# Side-chain swaps in a minibinder against a CoA-binding domain

The target is a bacterial CoA-binding domain-containing protein.

Target sequence: MPILETDKEIKKVLYESKNVAVVGISKNPSRPSYFVSEVLKRCGYKLFFVNPKYAGEKILGEKVYKSLLDIEEDIDVVDVFRRPADVKFTAEDAVKKGFKTFWFQPGTYNEEVAKELDKKGYNVVVNKCMKVECARLKK

Starting binder sequence: NLTKSELLNLLIWVITSHHDGPTEEARAVYRFILRYLKKHGKISEEDAEYFERNFGNMQAHYEFFKHIDRLQ

Predicted complex (target, then binder):
Amino acid sequence: MPILETDKEIKKVLYESKNVAVVGISKNPSRPSYFVSEVLKRCGYKLFFVNPKYAGEKILGEKVYKSLLDIEEDIDVVDVFRRPADVKFTAEDAVKKGFKTFWFQPGTYNEEVAKELDKKGYNVVVNKCMKVECARLKK
Amino acid sequence: NLTKSELLNLLIWVITSHHDGPTEEARAVYRFILRYLKKHGKISEEDAEYFERNFGNMQAHYEFFKHIDRLQ
Repeated sequence: MPILETDKEIKKVLYESKNVAVVGISKNPSRPSYFVSEVLKRCGYKLFFVNPKYAGEKILGEKVYKSLLDIEEDIDVVDVFRRPADVKFTAEDAVKKGFKTFWFQPGTYNEEVAKELDKKGYNVVVNKCMKVECARLKK
Repeated sequence: NLTKSELLNLLIWVITSHHDGPTEEARAVYRFILRYLKKHGKISEEDAEYFERNFGNMQAHYEFFKHIDRLQ
């Protein structure tokens, strides 16, 4: 599938997904990875937090994993809060783990990674906040 | 005209891009959002001044996000 752009395509991901891995979770409530995740829990998603810096801690009541590879459950969406330069490593782990949609939060986009994932047949969402789309499209 | 969702996505971009240090691009987008909101009567002069003065402050950025998120 190509990079998903239409409301219909985004809505399909939002309604069909259950398990969301949030990569780059912060402990600081003023950071987007935290306050977006807080709302995503209310949207009904089961969140799996990934950040080696906080591995073994709890954030928003959820265990933080060192790596995507440590999560036993199937992952539908990889929701990325990493610098563009670092996203390559997340994508490599995601491909090994298995997932359906790679979701680039605003400011995390890496064009090379997005094209590689698209060629491999993964869904890709670019420069959208998953919280914003949930509020807009999932009623 | 910009939707609420577009403004929120732009601000998230600013916050994420600014996290590693201020860039002229992030500051320019931040100022654009503030001017847009002022022009359309969606933020008071006092609040706009506060948010502009506090560019780079994470708590202020979060408060700005909440301000836009609460717009009708």

Every structure and outcome here reflects a computational model's view of the interface, and none comes from a lab measurement.

## 1. N9L

Binder N9, on helix 1, lies against target P106 and hydrogen bonds to the backbone of target C129. Swapping it for leucine is a large predicted loss, and the starting design remains the baseline. The candidate cannot be placed reliably on the target. Leucine cannot form the hydrogen bond and its shape may fit poorly, but this result does not separate the two.

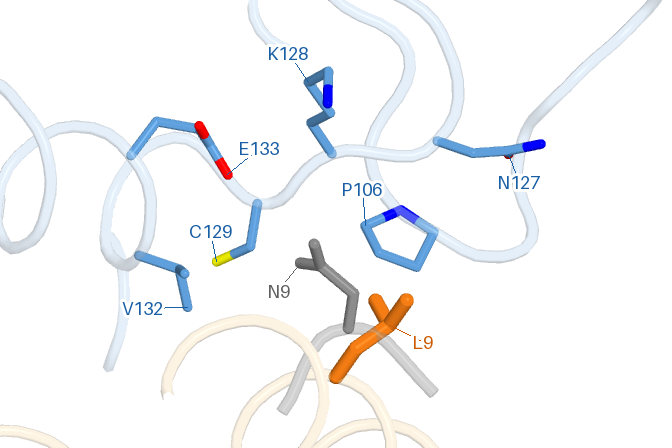
N9L near target P106, C129 and V132, with the old side chain in gray, the new one in orange and target residues in blue. In every panel, a dashed line is a polar contact in that particular model; only those that persist from model to model count as bonds in the text.

## 2. I12W+T16I+F65Y

On binder helix 1, I12 touches target P32 and P106, and T16 hydrogen bonds to the P106 backbone. On helix 4, F65 meets target F35. The candidate ranks far lower and is dropped. It has no dependable docked structure. Tryptophan may be too bulky between the two prolines, though any of the swaps could contribute.

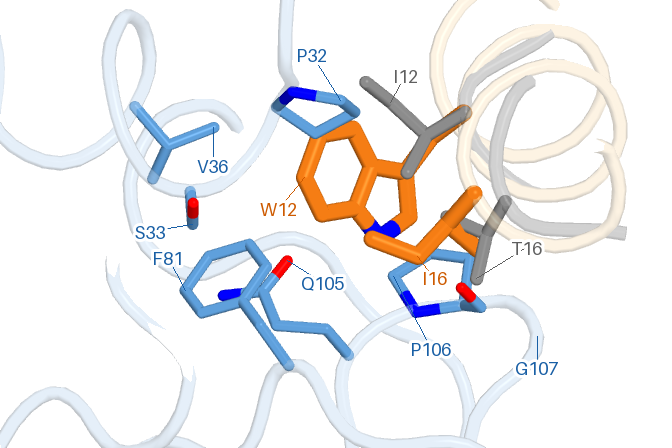
I12W+T16I laid onto the baseline's pose, near target P32, F81 and P106.

## 3. I15M

Binder I15, on helix 1, rests against target P32. Methionine is predicted to be helpful, and I15M joins the baseline. M15 keeps P32 and also reaches target F35, probably because its longer, flexible chain covers more of this nonpolar patch. Nearby packing shifts too: binder H19 moves from target R31 to R83, while binder T16 and D20 lose their packing against target G107 and R83, respectively.

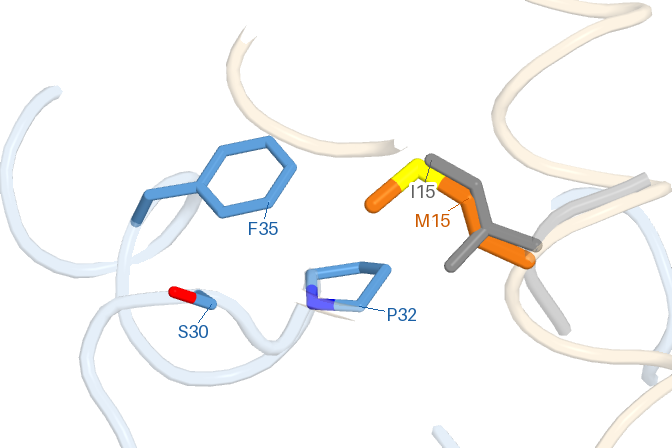
I15M beside target S30, P32 and F35.

## 4. W13F+H19D+M58L

On binder helix 1, W13 covers target P106 and G107, and H19 leans on target R83. On helix 4, M58 touches target R31. The combination is a predicted gain, and all three swaps carry forward.

F13 and L58 keep their predecessors' partners, while D19 stays against R83 and adds a salt bridge to it. Pairing a carboxylate with arginine is a plausible source of the gain, but no candidate tests that swap alone.

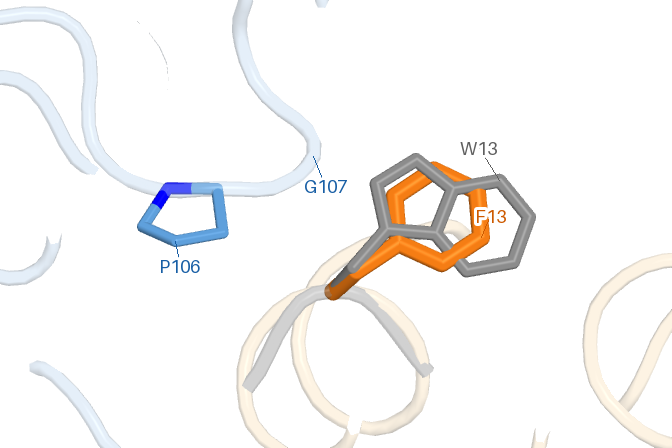
W13F beside target P106 and G107.

## 5. F13L

The ring of binder F13 lies over P106 and G107 in a target loop. With leucine in its place the candidate ranks about level, so the baseline keeps F13. L13 retains P106 but no longer reaches G107, which suggests that nonpolar contact with the proline is enough here.

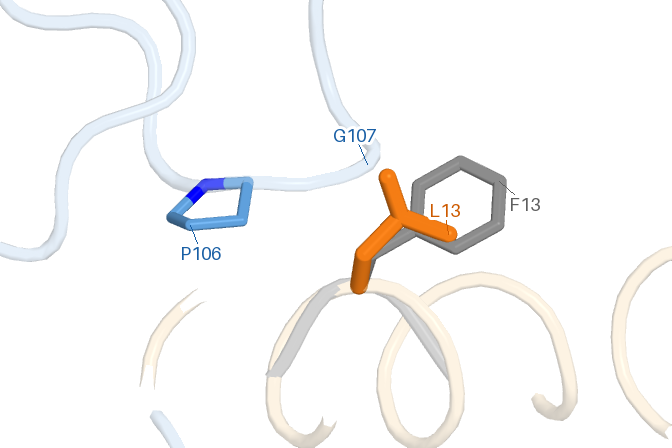
F13L beside target P106 and G107.

## 6. I12D+F13W+T16K

Binder I12 now contacts target P32, F35 and P106. Binder F13 covers target P106 and G107, and T16 hydrogen bonds to the P106 backbone. These swaps are predicted to be very harmful and are not kept. No trustworthy complex emerges. Burying an aspartate among nonpolar groups is probably costly, and lysine may be unwelcome near the target's arginines, but their effects cannot be told apart.

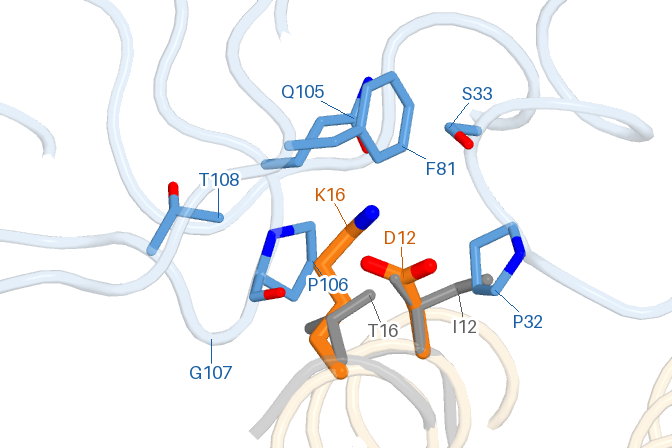
I12D+T16K overlaid on the baseline's pose, with target P32, F81, P106 and G107.

## 7. L58A

Binder L58, on helix 4, sits against target R31. Trimming it to alanine is predicted to be harmless, and the baseline stays as it is. A58 only grazes target N28, S30 and R31, so the leucine's packing appears to contribute little.

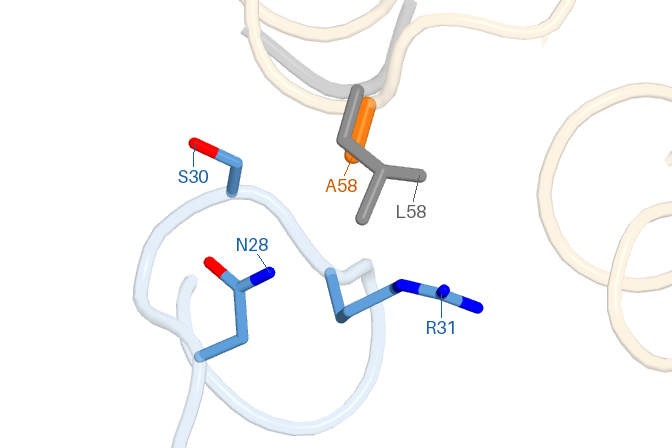
L58A near target N28, S30 and R31.

## 8. I12W

Binder I12 is nestled among target P32, F35 and P106. Tryptophan, this time on its own, brings a large predicted loss, and I12 stays. The model finds no convincing placement for the binder. Both residues are hydrophobic, so the likely problem is fitting a rigid double ring into a space suited to isoleucine. This swap could be enough to explain candidate 2.

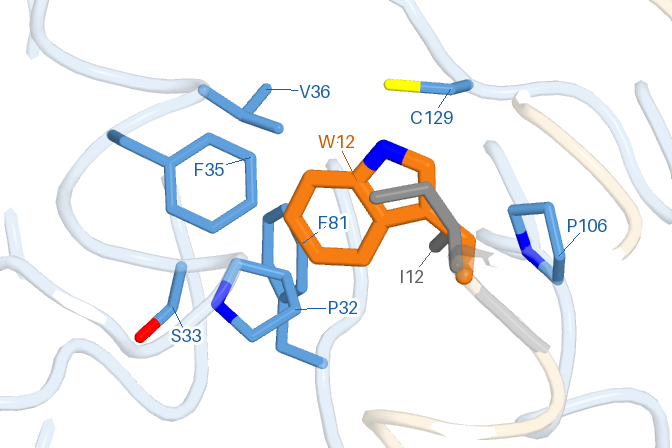
I12W laid onto the baseline's pose, among target P32, F35, F81 and P106.

## 9. L8F

Binder L8, on helix 1, touches V132 on a target helix. The phenylalanine candidate ranks far lower and is set aside. F8 still touches V132, so the contacts do not explain the drop. The larger, flat ring may simply fit less well than leucine.

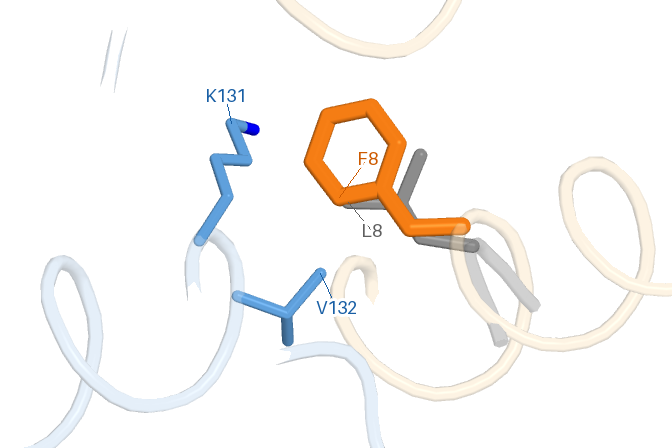
L8F next to target K131 and V132.

## 10. D69L

Binder D69, on helix 4, forms a salt bridge with target K131. Leucine here is predicted to be very harmful, and D69 is retained. The binder's position on the target becomes uncertain. The swap removes the lysine's charged partner, which suggests that this pairing helps anchor helix 4.

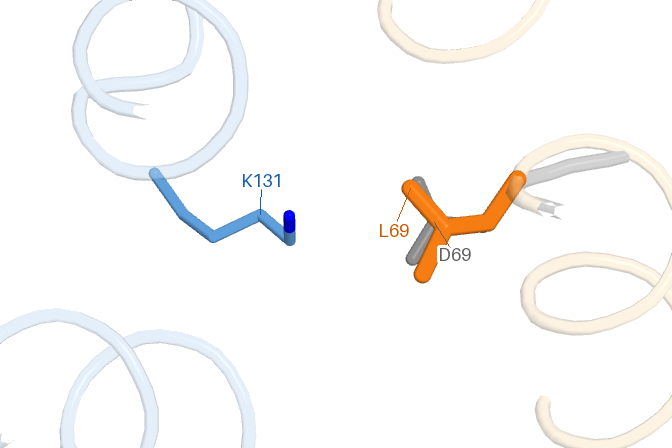
D69L next to target K131.

## 11. S5Y+F13I+D69W

On binder helix 1, S5 just brushes target V132 and R136, and F13 covers target P106 and G107. Binder D69 pairs with target K131. The result is a large predicted loss, leaving the baseline unchanged. There is no reliable structure to inspect. Losing the salt bridge is a likely cause, given candidate 10, although the other swaps may add to the damage.

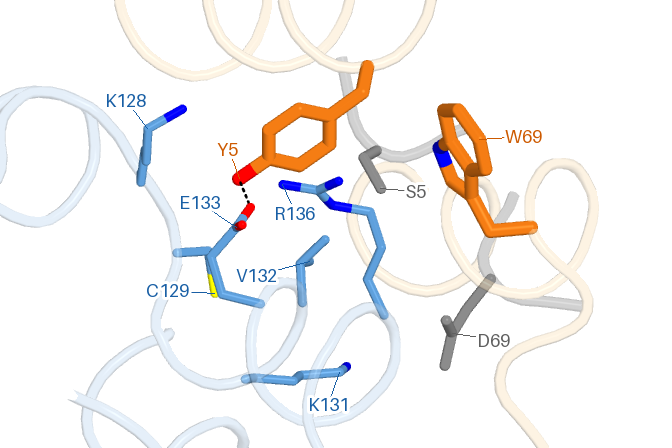
S5Y+D69W near target K131, V132 and R136.

## 12. T16W+D19Y+L58S

In the binder, T16 hydrogen bonds to the backbone of target P106, D19 forms a salt bridge with target R83, and L58 touches target R31. This candidate ranks far below the baseline and is discarded.

It still makes new contacts. W16 spreads over target F81, R82, R83, G107 and T108 and hydrogen bonds to the G107 backbone. Y19 meets target R31 and P32, and S58 hydrogen bonds to target S30. However, the salt bridge at position 19 is gone, and binder Q59 loses its hydrogen bond to S30. Those losses, or crowding by two large rings, may outweigh the added packing.

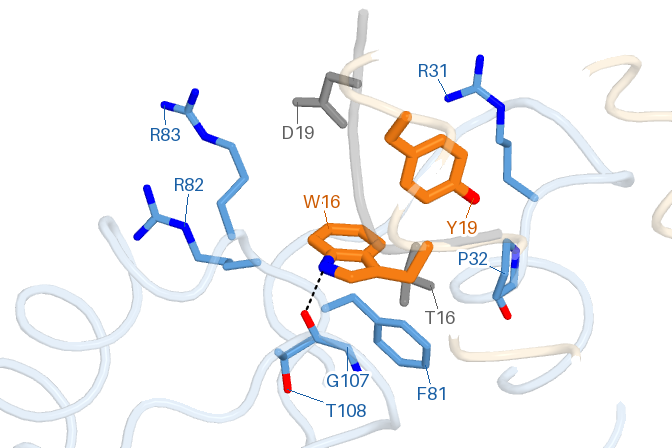
T16W+D19Y among target R31, P32, F81, R83 and G107.

## 13. N9Q

Binder N9 touches target P106 and hydrogen bonds to the backbone of target C129. Lengthening it to glutamine leaves the ranking essentially unchanged, and N9 stays. Q9 preserves the backbone bond, adds one to target E133, and trades P106 for packing against target K128, C129 and V132. The new contacts may only offset the lost one and the cost of ordering a longer side chain.

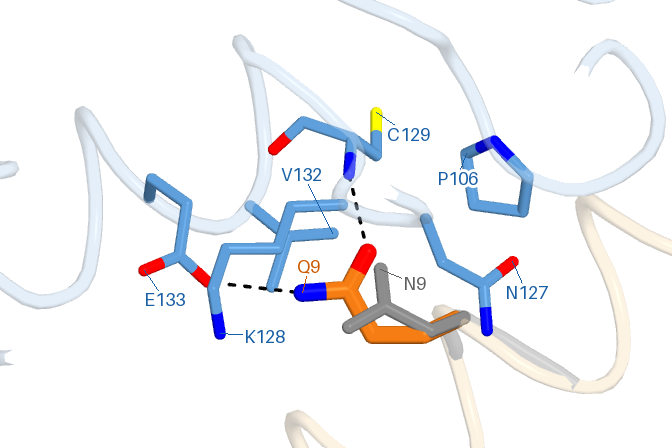
N9Q near target P106, K128, C129, V132 and E133.

## 14. S5D+L8Y+I12Y

Along binder helix 1, S5 lightly touches target V132 and R136, L8 rests on V132, and I12 contacts target P32, F35 and P106. Together the swaps are predicted to be very harmful, and none is kept. The candidate has no credible docked arrangement. Aromatic rings at positions 8 and 12 each fare badly alone in candidates 9 and 8, making the tyrosines likely causes. The effect of S5D is unknown.

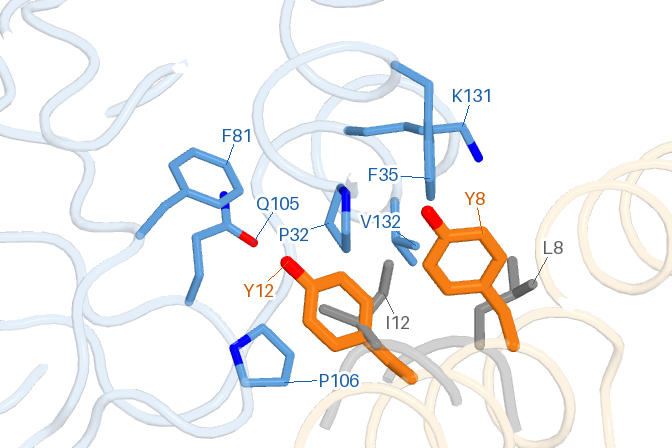
L8Y+I12Y with target P32, F35, P106 and V132.

## 15. T16M

Binder T16, on helix 1, hydrogen bonds to the backbone of target P106. The methionine candidate ranks higher and becomes the baseline. M16 gives up that bond and settles against target P32, F81 and G107. A flexible, nonpolar chain reaching the F81 ring appears to be worth more than the threonine's polar contact.

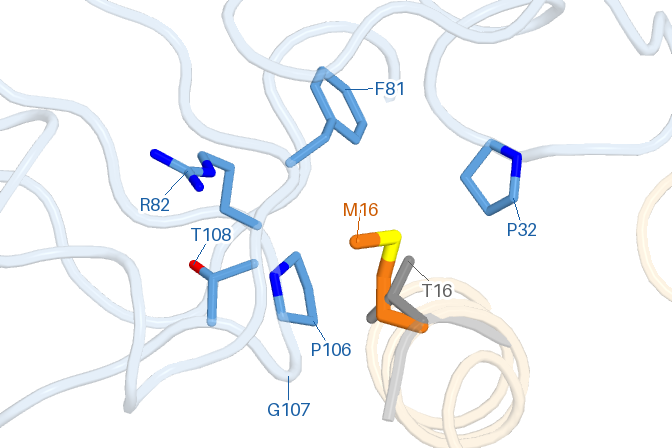
T16M among target P32, F81, P106 and G107.

## 16. N9V

Binder N9 still meets target P106 and the backbone of target C129. Valine is predicted to be harmless but offers no gain, so it is not adopted. V9 keeps P106 without the hydrogen bond, while binder I12 loses target F35 and binder F13 loses P106. The bond therefore seems dispensable in this baseline. The loss with N9L may instead reflect leucine's shape, or the lower-ranked design it is made in.

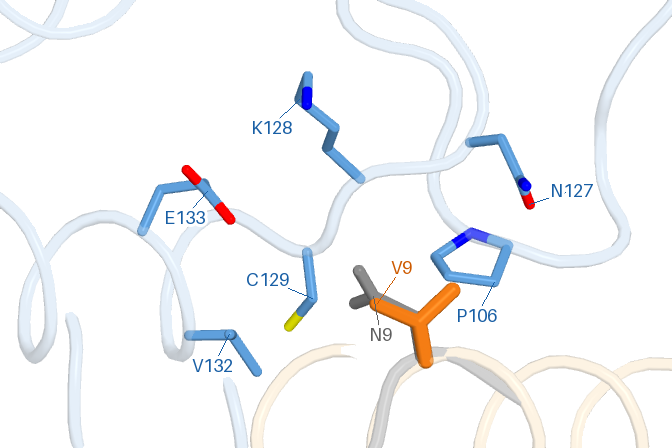
N9V near target P106, C129 and V132.

## 17. L8V

Binder L8 lies against target V132. Shortening it to valine gives a predicted loss, and leucine stays. V8 has the same partner, so the contacts alone give no reason. The shorter chain may fill the gap between the helices less completely.

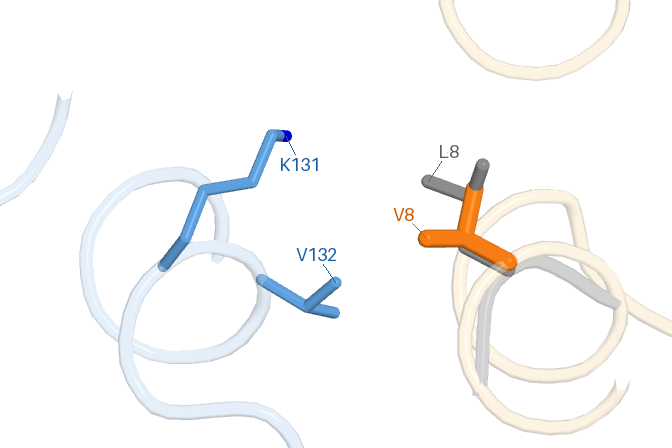
L8V next to target K131 and V132.

## 18. L58Y

Binder L58 rests on R31 in a target loop. Tyrosine brings neither a predicted gain nor a loss, and the baseline keeps L58. Y58 also lies against R31. With both alanine and tyrosine tolerated, this position probably has room to spare and little influence.

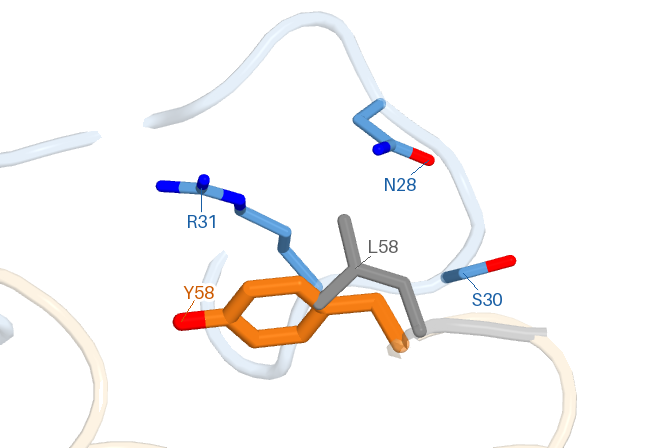
L58Y near target N28, S30 and R31.

## 19. L8I

This swap replaces binder L8, the partner of target V132, with an isomer that branches closer to the backbone. The candidate ranks lower and is not kept. I8 still touches V132, but binder I12 loses contact with target F35. Since size is unchanged, shape probably matters, as may leucine's greater preference for a helix.

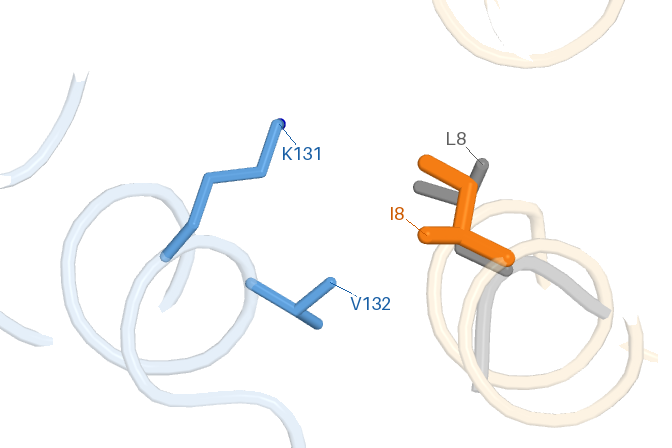
L8I next to target K131 and V132.

## The final design and what the target favors

The best design is candidate 15, which carries W13F+I15M+T16M+H19D+M58L. It ranks far higher than the start, and its interface is predicted with confidence.

Final binder sequence: NLTKSELLNLLIFVMMSHDDGPTEEARAVYRFILRYLKKHGKISEEDAEYFERNFGNLQAHYEFFKHIDRLQ

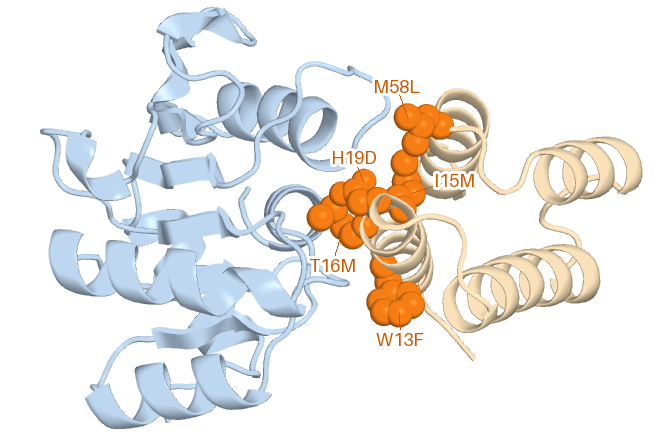
The whole final complex, with the target in pale blue, the binder in pale orange and side chains that differ from the start as orange spheres.

The predictions favor a closely fitted nonpolar face on binder helix 1. Position 8 does best with leucine against target V132, and I12 fits among target P32, F35, P106 and C129. Methionines at 15 and 16, each a predicted gain alone, share target P32 and reach target F35 and F81, respectively.

Around this core, the favored design sets acidic residues against the target's basic ones. Binder D69 pairs with target K131, and binder D20 with target R83. Binder D19 pairs with target R31 in the final model and with R83 in earlier ones. Of these positions, only 69 is tested alone. Helix 4 also places Q59 at target S30, and Y62 and F65 against target F35, though their individual worth is untested.

Other binder positions are more forgiving: 13 accepts phenylalanine or leucine, 58 accepts small or large side chains, and 9 accepts asparagine, glutamine or valine. The predictions argue against leucine at 9, aromatic or β-branched residues at 8, bulky rings and probably charge at 12, and a hydrophobic replacement for D69.